User: The target is acylphosphatase from Paraburkholderia: MDADDEDEALETRLVQVRGQVQGIGYREACVRQARAVGVTGWVRNRMDGSVEVMLQGSPEQLANMCAWLNDGMSAALVDELEVTEVPPPFARFDYFERLPTL

The starting minibinder is: MEELFRKIAKQIKNAKSEEQAEAMVIYFEYLVLKQFPPGERKKVFEDLIEEIEKNLDTEDPRVKTAIAYLKILVGIQ

Backbone model:
Amino acid sequence: MDADDEDEALETRLVQVRGQVQGIGYREACVRQARAVGVTGWVRNRMDGSVEVMLQGSPEQLANMCAWLNDGMSAALVDELEVTEVPPPFARFDYFERLPTL
Amino acid sequence: MEELFRKIAKQIKNAKSEEQAEAMVIYFEYLVLKQFPPGERKKVFEDLIEEIEKNLDTEDPRVKTAIAYLKILVGIQ
Repeated sequence: MDADDEDEALETRLVQVRGQVQGIGYREACVRQARAVGVTGWVRNRMDGSVEVMLQGSPEQLANMCAWLNDGMSAALVDELEVTEVPPPFARFDYFERLPTL
Repeated sequence: MEELFRKIAKQIKNAKSEEQAEAMVIYFEYLVLKQFPPGERKKVFEDLIEEIEKNLDTEDPRVKTAIAYLKILVGIQ
């Protein structure tokens, strides 16, 4: 049974992706992948050239998503993937969206 | 709103690192985006800064980092 029928607590992680990651469709690919994996949250470009991703899901979903962020898109040259836990309590996100650059 | 500010300030105080404190503020930024129209967001961030400065140790690096990020948010509104 693959469904989460109990009880893995959701985790929320902020991921900062650094490298040559803007202007290549990375955010659009990230949205598609997050939805395929079942992760909620958002993705946006930052003014410093990085891509910022907030991820919410099970530990397995987040591990899969982070692996993809690191090397899942051949056009991206990811130099660093910094992951920071946002501890509970946190609101549940219902979908994964793209946010405007900040 | 004051209760939300107190919850976020407590989370910043209890953050394990400056990076986690910043992450908590980035999480809060998203909540503000979802709950408030653009013209009201500056005041929300200013009010949180005021709550933090009133209740937390501003020499704490985690607190300094959180305030610095919030000031950036205020400045780009």

All structures and binding effects discussed here are computed, not measured. Is the pair p.Tyr30Asn and p.Tyr69Trp in the binder expected to be affinity-enhancing or affinity-reducing?

Advisor: It is expected to be strongly reducing. Binder Tyr30 rests against target Trp42, Phe93 and Leu99 and hydrogen-bonds to Glu97, while binder Tyr69 hydrogen-bonds to target Arg44 and Arg46. Asparagine lacks the ring and tryptophan the hydroxyl, so either could be costly, but the variant cannot be placed reliably on the target. The starting design remains the template, the best so far, on which each variant is built.

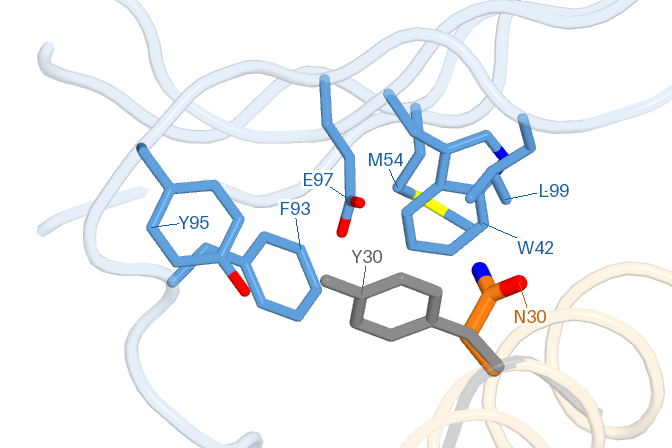
The p.Tyr30Asn site, overlaid on the template's pose, with the old side chain gray, the new one orange, and target residues including Trp42, Phe93 and Glu97 blue. Here and below, any dashes link polar atoms that lie close in one sampled model; only those that persist from model to model count as bonds in the text.

User: Suppose p.Met24Phe and p.Leu33Ile are introduced. What happens to binding?

Advisor: It is predicted to weaken greatly, so neither is kept. On binder helix 2, Met24 contacts target Pro87, and phenylalanine there also reaches target Val86. Binder position 33 has no stable contact with either side chain. The rigid ring may fit poorly, but the contacts do not explain the loss.

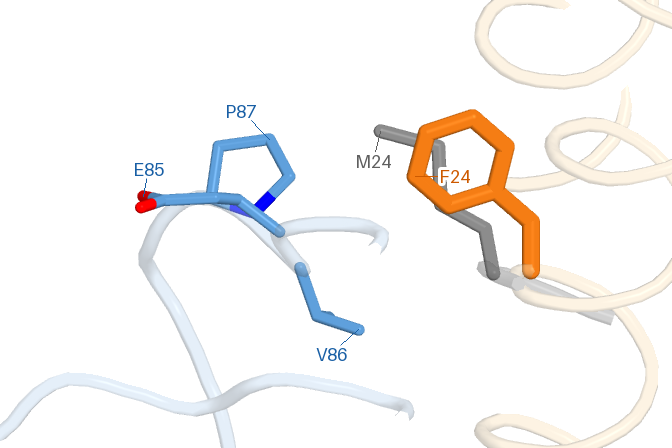
Replacement p.Met24Phe beside target Glu85, Val86 and Pro87.

User: Is the binder worse than the template after p.Glu22Tyr?

Advisor: No, it is predicted to bind about the same, and the template stands. Glu22, on binder helix 2, has no lasting partner, whereas tyrosine leans on target Leu14. Binder Lys10 and Gln11 gain packing on the target's Pro87 to Pro89 loop, but binder Gln20 loses its hydrogen bond to the backbone of target Glu85. These changes may cancel.

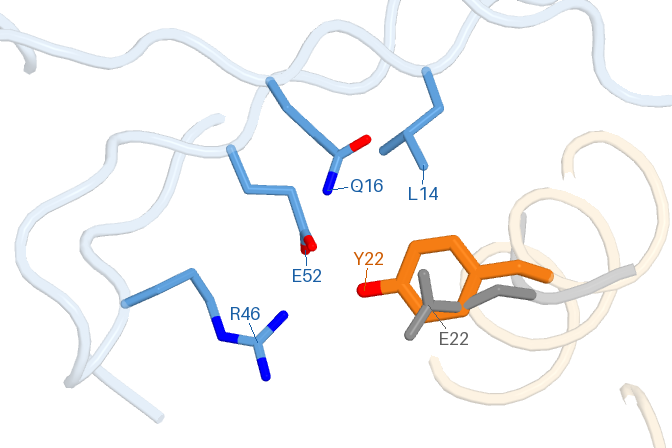
Replacement p.Glu22Tyr with target Leu14, Gln16, Arg46 and Glu52.

User: Assuming the p.Lys7Gln variant is built, does it beat the template?

Advisor: Most likely yes, by the prediction. Lys7, on binder helix 1, does not engage the target consistently. Glutamine settles against target Pro89 and hydrogen-bonds to its backbone. Proline offers a backbone carbonyl but no NH, so an amide donor plausibly suits it. This variant becomes the template.

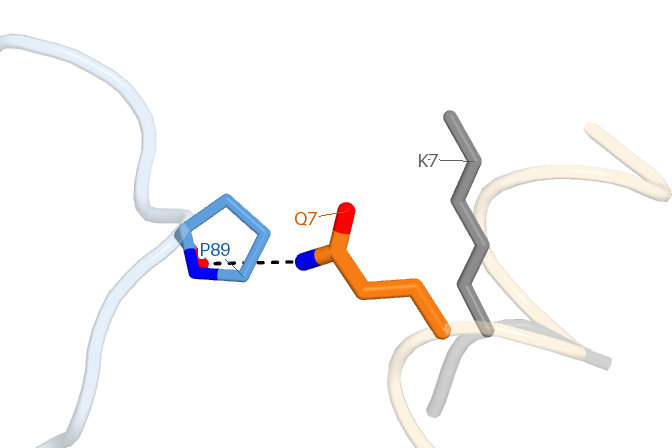
Replacement p.Lys7Gln next to target Pro89.

User: Does p.Gln11Phe show enhanced affinity over that template?

Advisor: No, predicted affinity is sharply diminished. Gln11, on binder helix 1, hydrogen-bonds to the backbone of target Pro87, Pro88 and Pro89, while phenylalanine only grazes Pro89. Binder Gln7 loses its hold on that proline too, suggesting that the bulky ring disturbs how the helix meets the loop. New packing of binder Ile26 on target Trp42 and relief of a like-charge pairing elsewhere do not compensate. Gln11 stays.

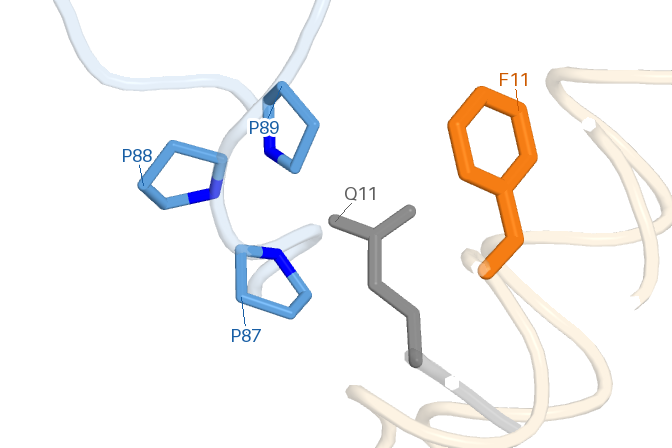
Replacement p.Gln11Phe with target Pro87, Pro88 and Pro89.

User: Are p.Glu19Ala and p.Ile26Val together expected to enhance or reduce affinity?

Advisor: They are expected to enhance it, and both enter the template. On binder helix 2, Glu19 lies near target Glu82, and alanine removes that likely repulsion while only brushing target Glu82 and Thr84. Binder Val26 keeps isoleucine's contact with target Leu14 and trades Glu52 for Trp42, a more natural partner for a nonpolar side chain. Either replacement could supply the gain.

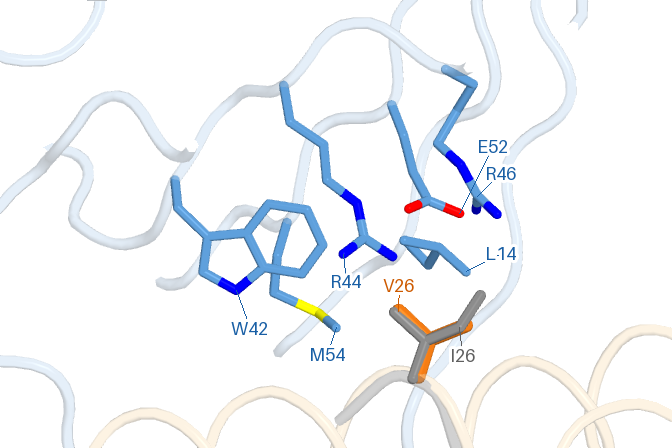
Replacement p.Ile26Val among target Leu14, Trp42, Glu52 and Met54.

User: Suppose p.Gln7Tyr is introduced. How does binding respond?

Advisor: It is predicted to weaken, so Gln7 stays. Tyrosine keeps the packing and backbone bond at target Pro89 and adds a bond to the Pro87 backbone. However, binder Gln11 loses its bonds to target Pro87 and Pro88, and binder Met24 comes away from Pro87. The larger side chain may unsettle its neighbours' fit against the loop.

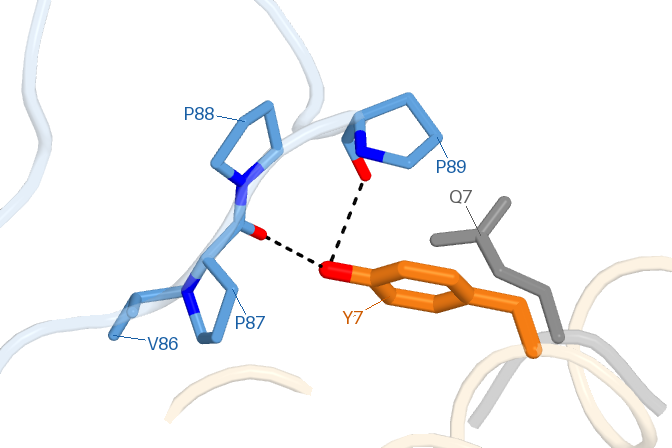
Replacement p.Gln7Tyr along target Val86, Pro87, Pro88 and Pro89.

User: Is the binder worse than the template after p.Glu22Tyr and p.Met24Ile?

Advisor: No, it is predicted to bind better, and both are carried forward. Unlike glutamate, binder Tyr22 lies against target Leu14, and this time it also hydrogen-bonds to target Arg46 and Glu52. Binder Ile24 keeps methionine's contact with target Pro87 but not Val86. Binder Gln11 gains packing on target Pro87, and binder Val26 on target Met54. Since tyrosine alone is neutral on the starting design, the gain may come from Ile24 or from Tyr22 in its altered surroundings.

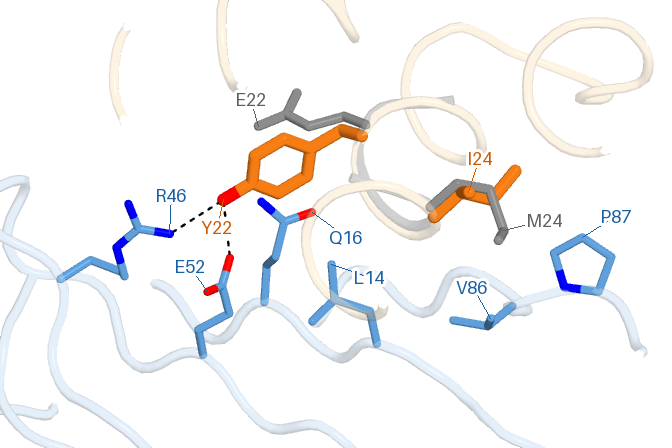
Replacements p.Glu22Tyr and p.Met24Ile with target Leu14, Arg46, Glu52 and Pro87.

User: If a variant with p.Glu29Trp and p.Tyr30Val is built, does it beat the template?

Advisor: Probably not; it is predicted to fall far short, and neither is kept. On binder helix 2, Trp29 spreads over target Arg44, Leu99 and Leu102 but gives up glutamate's salt bridge to Arg44. Binder Val30 retains only target Trp42, losing tyrosine's contacts with Phe93, Glu97 and Leu99. Binder Tyr22 and Tyr69 also lose their bonds to target Arg46. The added packing apparently cannot replace a charge pair and a well-seated ring.

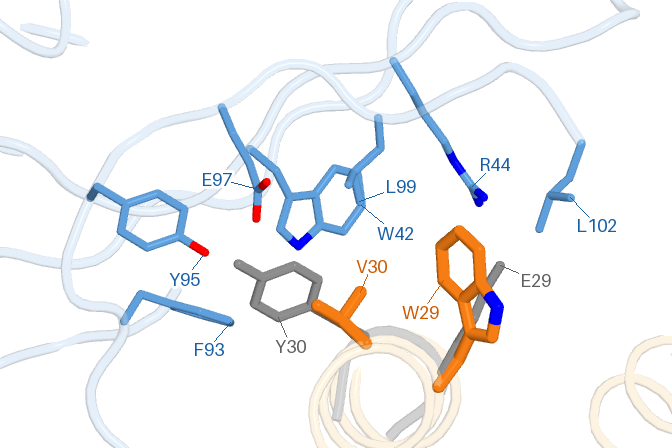
Replacements p.Glu29Trp and p.Tyr30Val with target Trp42, Arg44, Phe93, Glu97 and Leu99.

User: Does p.Val26Thr show enhanced affinity over the template?

Advisor: No, computed affinity is comparable, and Val26 stays. Threonine has nearly the same branched shape and meets the same target residues, Leu14, Trp42 and Met54, which suggests that a hydroxyl is tolerated if the shape fits.

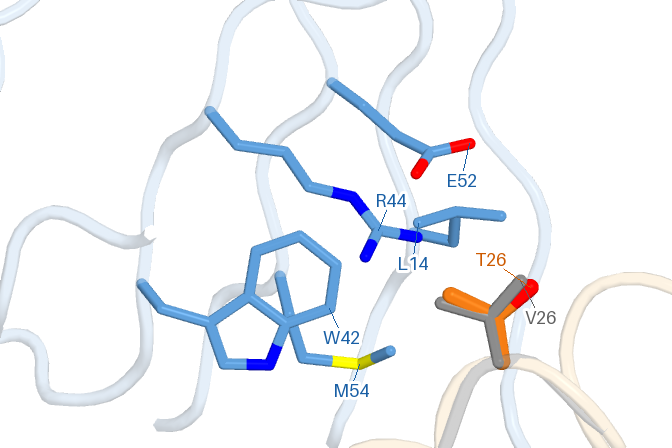
Replacement p.Val26Thr facing target Leu14, Trp42 and Met54.

User: Is p.Leu73Glu expected to be affinity-enhancing or affinity-reducing?

Advisor: It is expected to be reducing, so Leu73 is retained. This leucine on binder helix 4 only skims target Leu102. Glutamate finds no stable partner, and binder Ile76 also parts from Leu102. A charge may disrupt this small nonpolar patch.

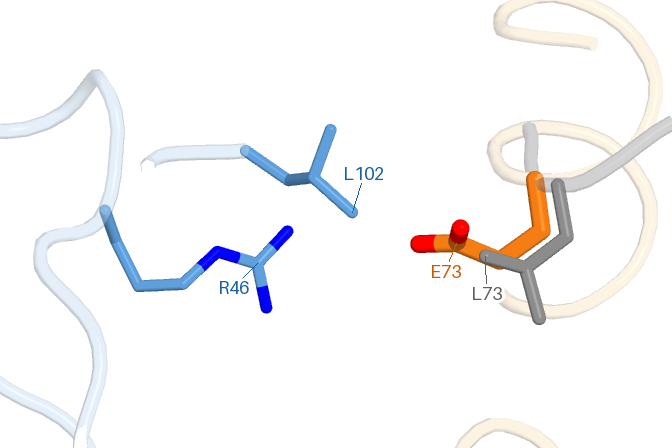
Replacement p.Leu73Glu with target Arg46 and Leu102.

User: Suppose p.Ile24Lys and p.Tyr27Val are introduced. What happens to binding?

Advisor: The prediction is that it weakens, leaving the template unchanged. Tyr27, on binder helix 2, nestles among target Met54, Val86, Phe90 and Phe93 and hydrogen-bonds to the Ala91 backbone; valine hardly reaches this pocket. Binder Lys24 keeps contact with target Pro87 and adds Val86 and backbone bonds to Pro87 and Pro89, while binder Gln7 lets go of Pro89. The vacated pocket is a plausible cause, though the two effects cannot be separated.

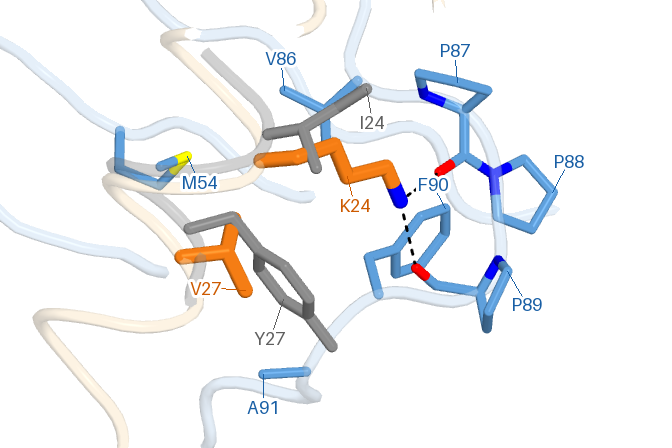
Replacements p.Ile24Lys and p.Tyr27Val with target Met54, Val86, Pro87, Phe90 and Ala91.

User: Is the binder worse than the template after p.Gln11Ala?

Advisor: No, its modelled binding is about the same. Alanine gives up glutamine's backbone bonds to target Pro87, Pro88 and Pro89 and only brushes Pro87. Those bonds seem dispensable here, so the phenylalanine penalty more likely reflects bulk. The template keeps Gln11.

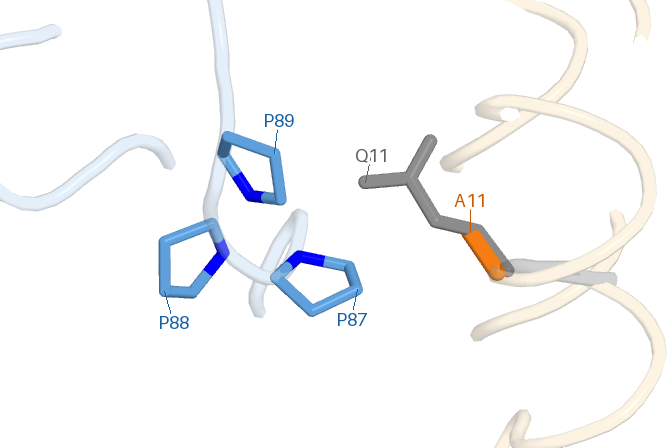
Replacement p.Gln11Ala opposite target Pro87, Pro88 and Pro89.

User: Assuming p.Gln11Met and p.Lys16Leu are combined, does the variant beat the template?

Advisor: Probably not; they are predicted to be even, and neither replacement is adopted. Binder Met11 stays against target Pro87 without glutamine's hydrogen bonds, and binder Gln7 loses its bond to target Pro89. In a binder loop, Leu16 drops lysine's faint contact with target Glu85. Flexible methionine may fit where a rigid ring does not.

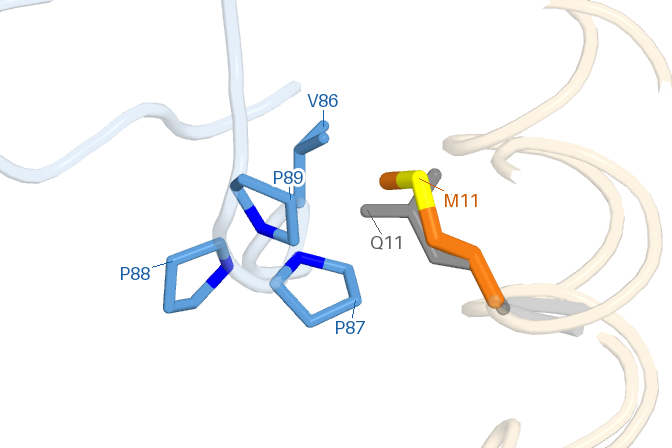
Replacement p.Gln11Met alongside target Val86 through Pro89.

User: Does the variant with p.Ala23Phe and p.Leu31Ala show enhanced affinity?

Advisor: No, predicted affinity is greatly diminished, and the template holds. On binder helix 2, Ala23 sits against target Leu14 and Thr84, while binder Leu31 just reaches target Ala91. No reliable bound arrangement emerges, so the cause is uncertain: phenylalanine may not fit in alanine's space, or losing leucine may loosen the binder's fold.

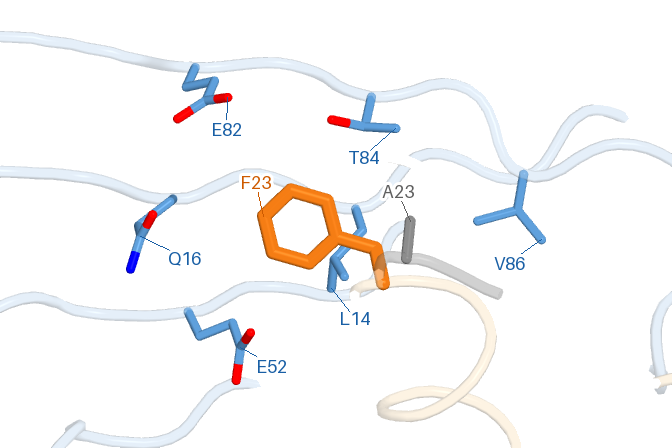
Replacement p.Ala23Phe with target Leu14, Thr84 and Val86.

User: Are p.Glu2Lys and p.Phe5Ile expected to enhance or reduce affinity?

Advisor: The pair is expected to do neither, and is not kept. Both lie on binder helix 1 without persistent target contacts before or after, which probably explains the result. Binder Gln11 loses its packing on target Pro87 at no evident cost.

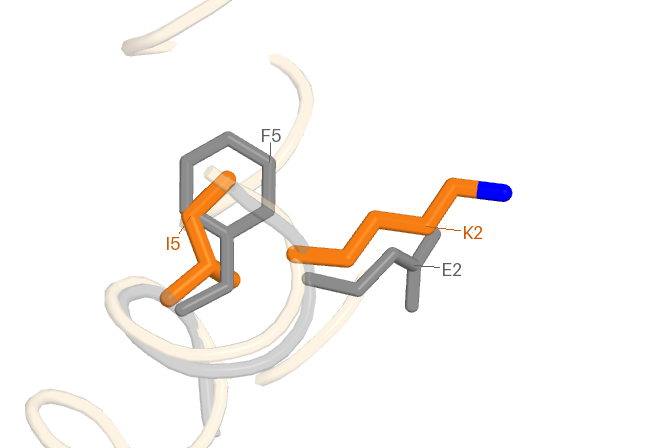
Replacements p.Glu2Lys and p.Phe5Ile, with no target residue near enough to draw.

User: Suppose p.Leu33Ile and p.Lys34Val go in. What happens to binding?

Advisor: Little change is predicted, so the template stays. On binder helix 2, position 33 loses contact with target Leu99, and position 34 loses a hydrogen bond to target Tyr95 and a salt bridge to Glu97. The contacts do not explain this tolerance, though polar pairs can be worth little where water competes.

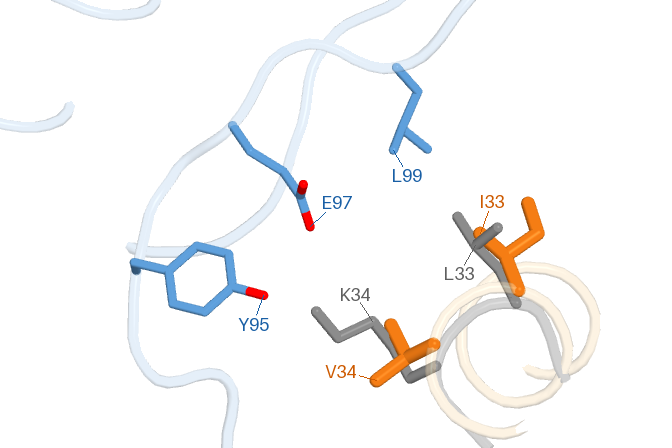
Replacements p.Leu33Ile and p.Lys34Val with target Tyr95, Glu97 and Leu99.

User: Is the binder worse than the template after p.Ala19Gly and p.Lys54Glu?

Advisor: No, it is expected to bind about the same, and neither is carried forward. Binder Gly19 keeps alanine's light touch on target Thr84 but not Glu82, and is likewise uncharged. Binder position 54, on helix 3, has no regular target partner with either charge.

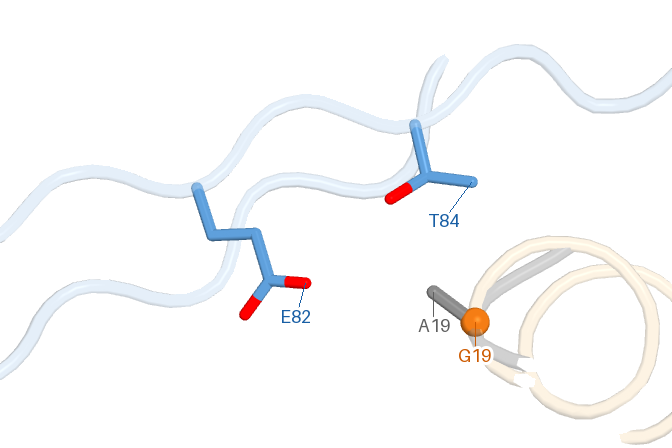
Replacement p.Ala19Gly near target Glu82 and Thr84.

User: Which design ranks best overall?

Advisor: The template carrying p.Lys7Gln, p.Glu19Ala, p.Glu22Tyr, p.Met24Ile and p.Ile26Val is predicted to bind far better than the start, with a confidently modelled interface. Its sequence is: MEELFRQIAKQIKNAKSEAQAYAIVVYFEYLVLKQFPPGERKKVFEDLIEEIEKNLDTEDPRVKTAIAYLKILVGIQ

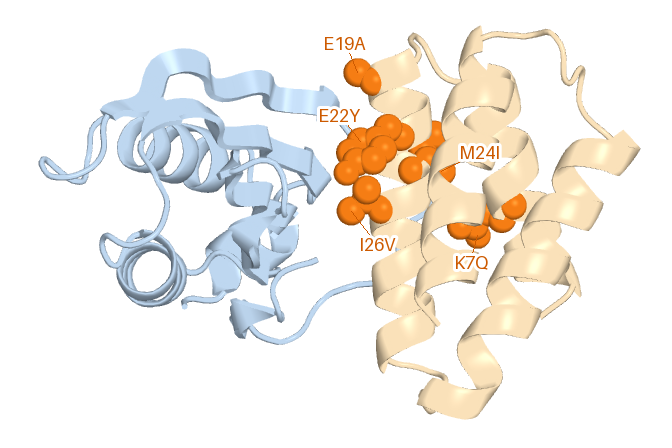
The whole final complex, with the target pale blue, the binder pale orange, and side chains that differ from the start as orange spheres.

User: What does this target want from a binder?

Advisor: The predictions favor an interface carried by binder helix 2. Tyr27 fills the pocket of target Met54, Val86, Phe90 and Phe93, and binder Tyr30 covers target Trp42, Phe93 and Leu99 while bonding to Glu97. Facing target Leu14, the favored binder residues are compact: alanine at 23, and valine or threonine at 26. Binder Glu29, Tyr22 and Tyr69 supply a charge and hydroxyls for target Arg44 and Arg46, and binder Ile24 and Gln20 rest on target Pro87. Much of this comes from paired replacements or contacts alone, so individual contributions remain uncertain.

At the edges, the predictions favor glutamine at binder position 7 beside target Pro89, a small uncharged residue at binder position 19 near target Glu82, and nonpolar side chains near target Leu102. Binder positions 2, 5, 16, 33, 34 and 54 tolerate the replacements tried. The predictions argue against aromatic rings at binder positions 7 and 11 and glutamate at 73, and, less certainly, against phenylalanine at 23 or 24, an acid at 19, or shrinking the tyrosines at 27 and 30.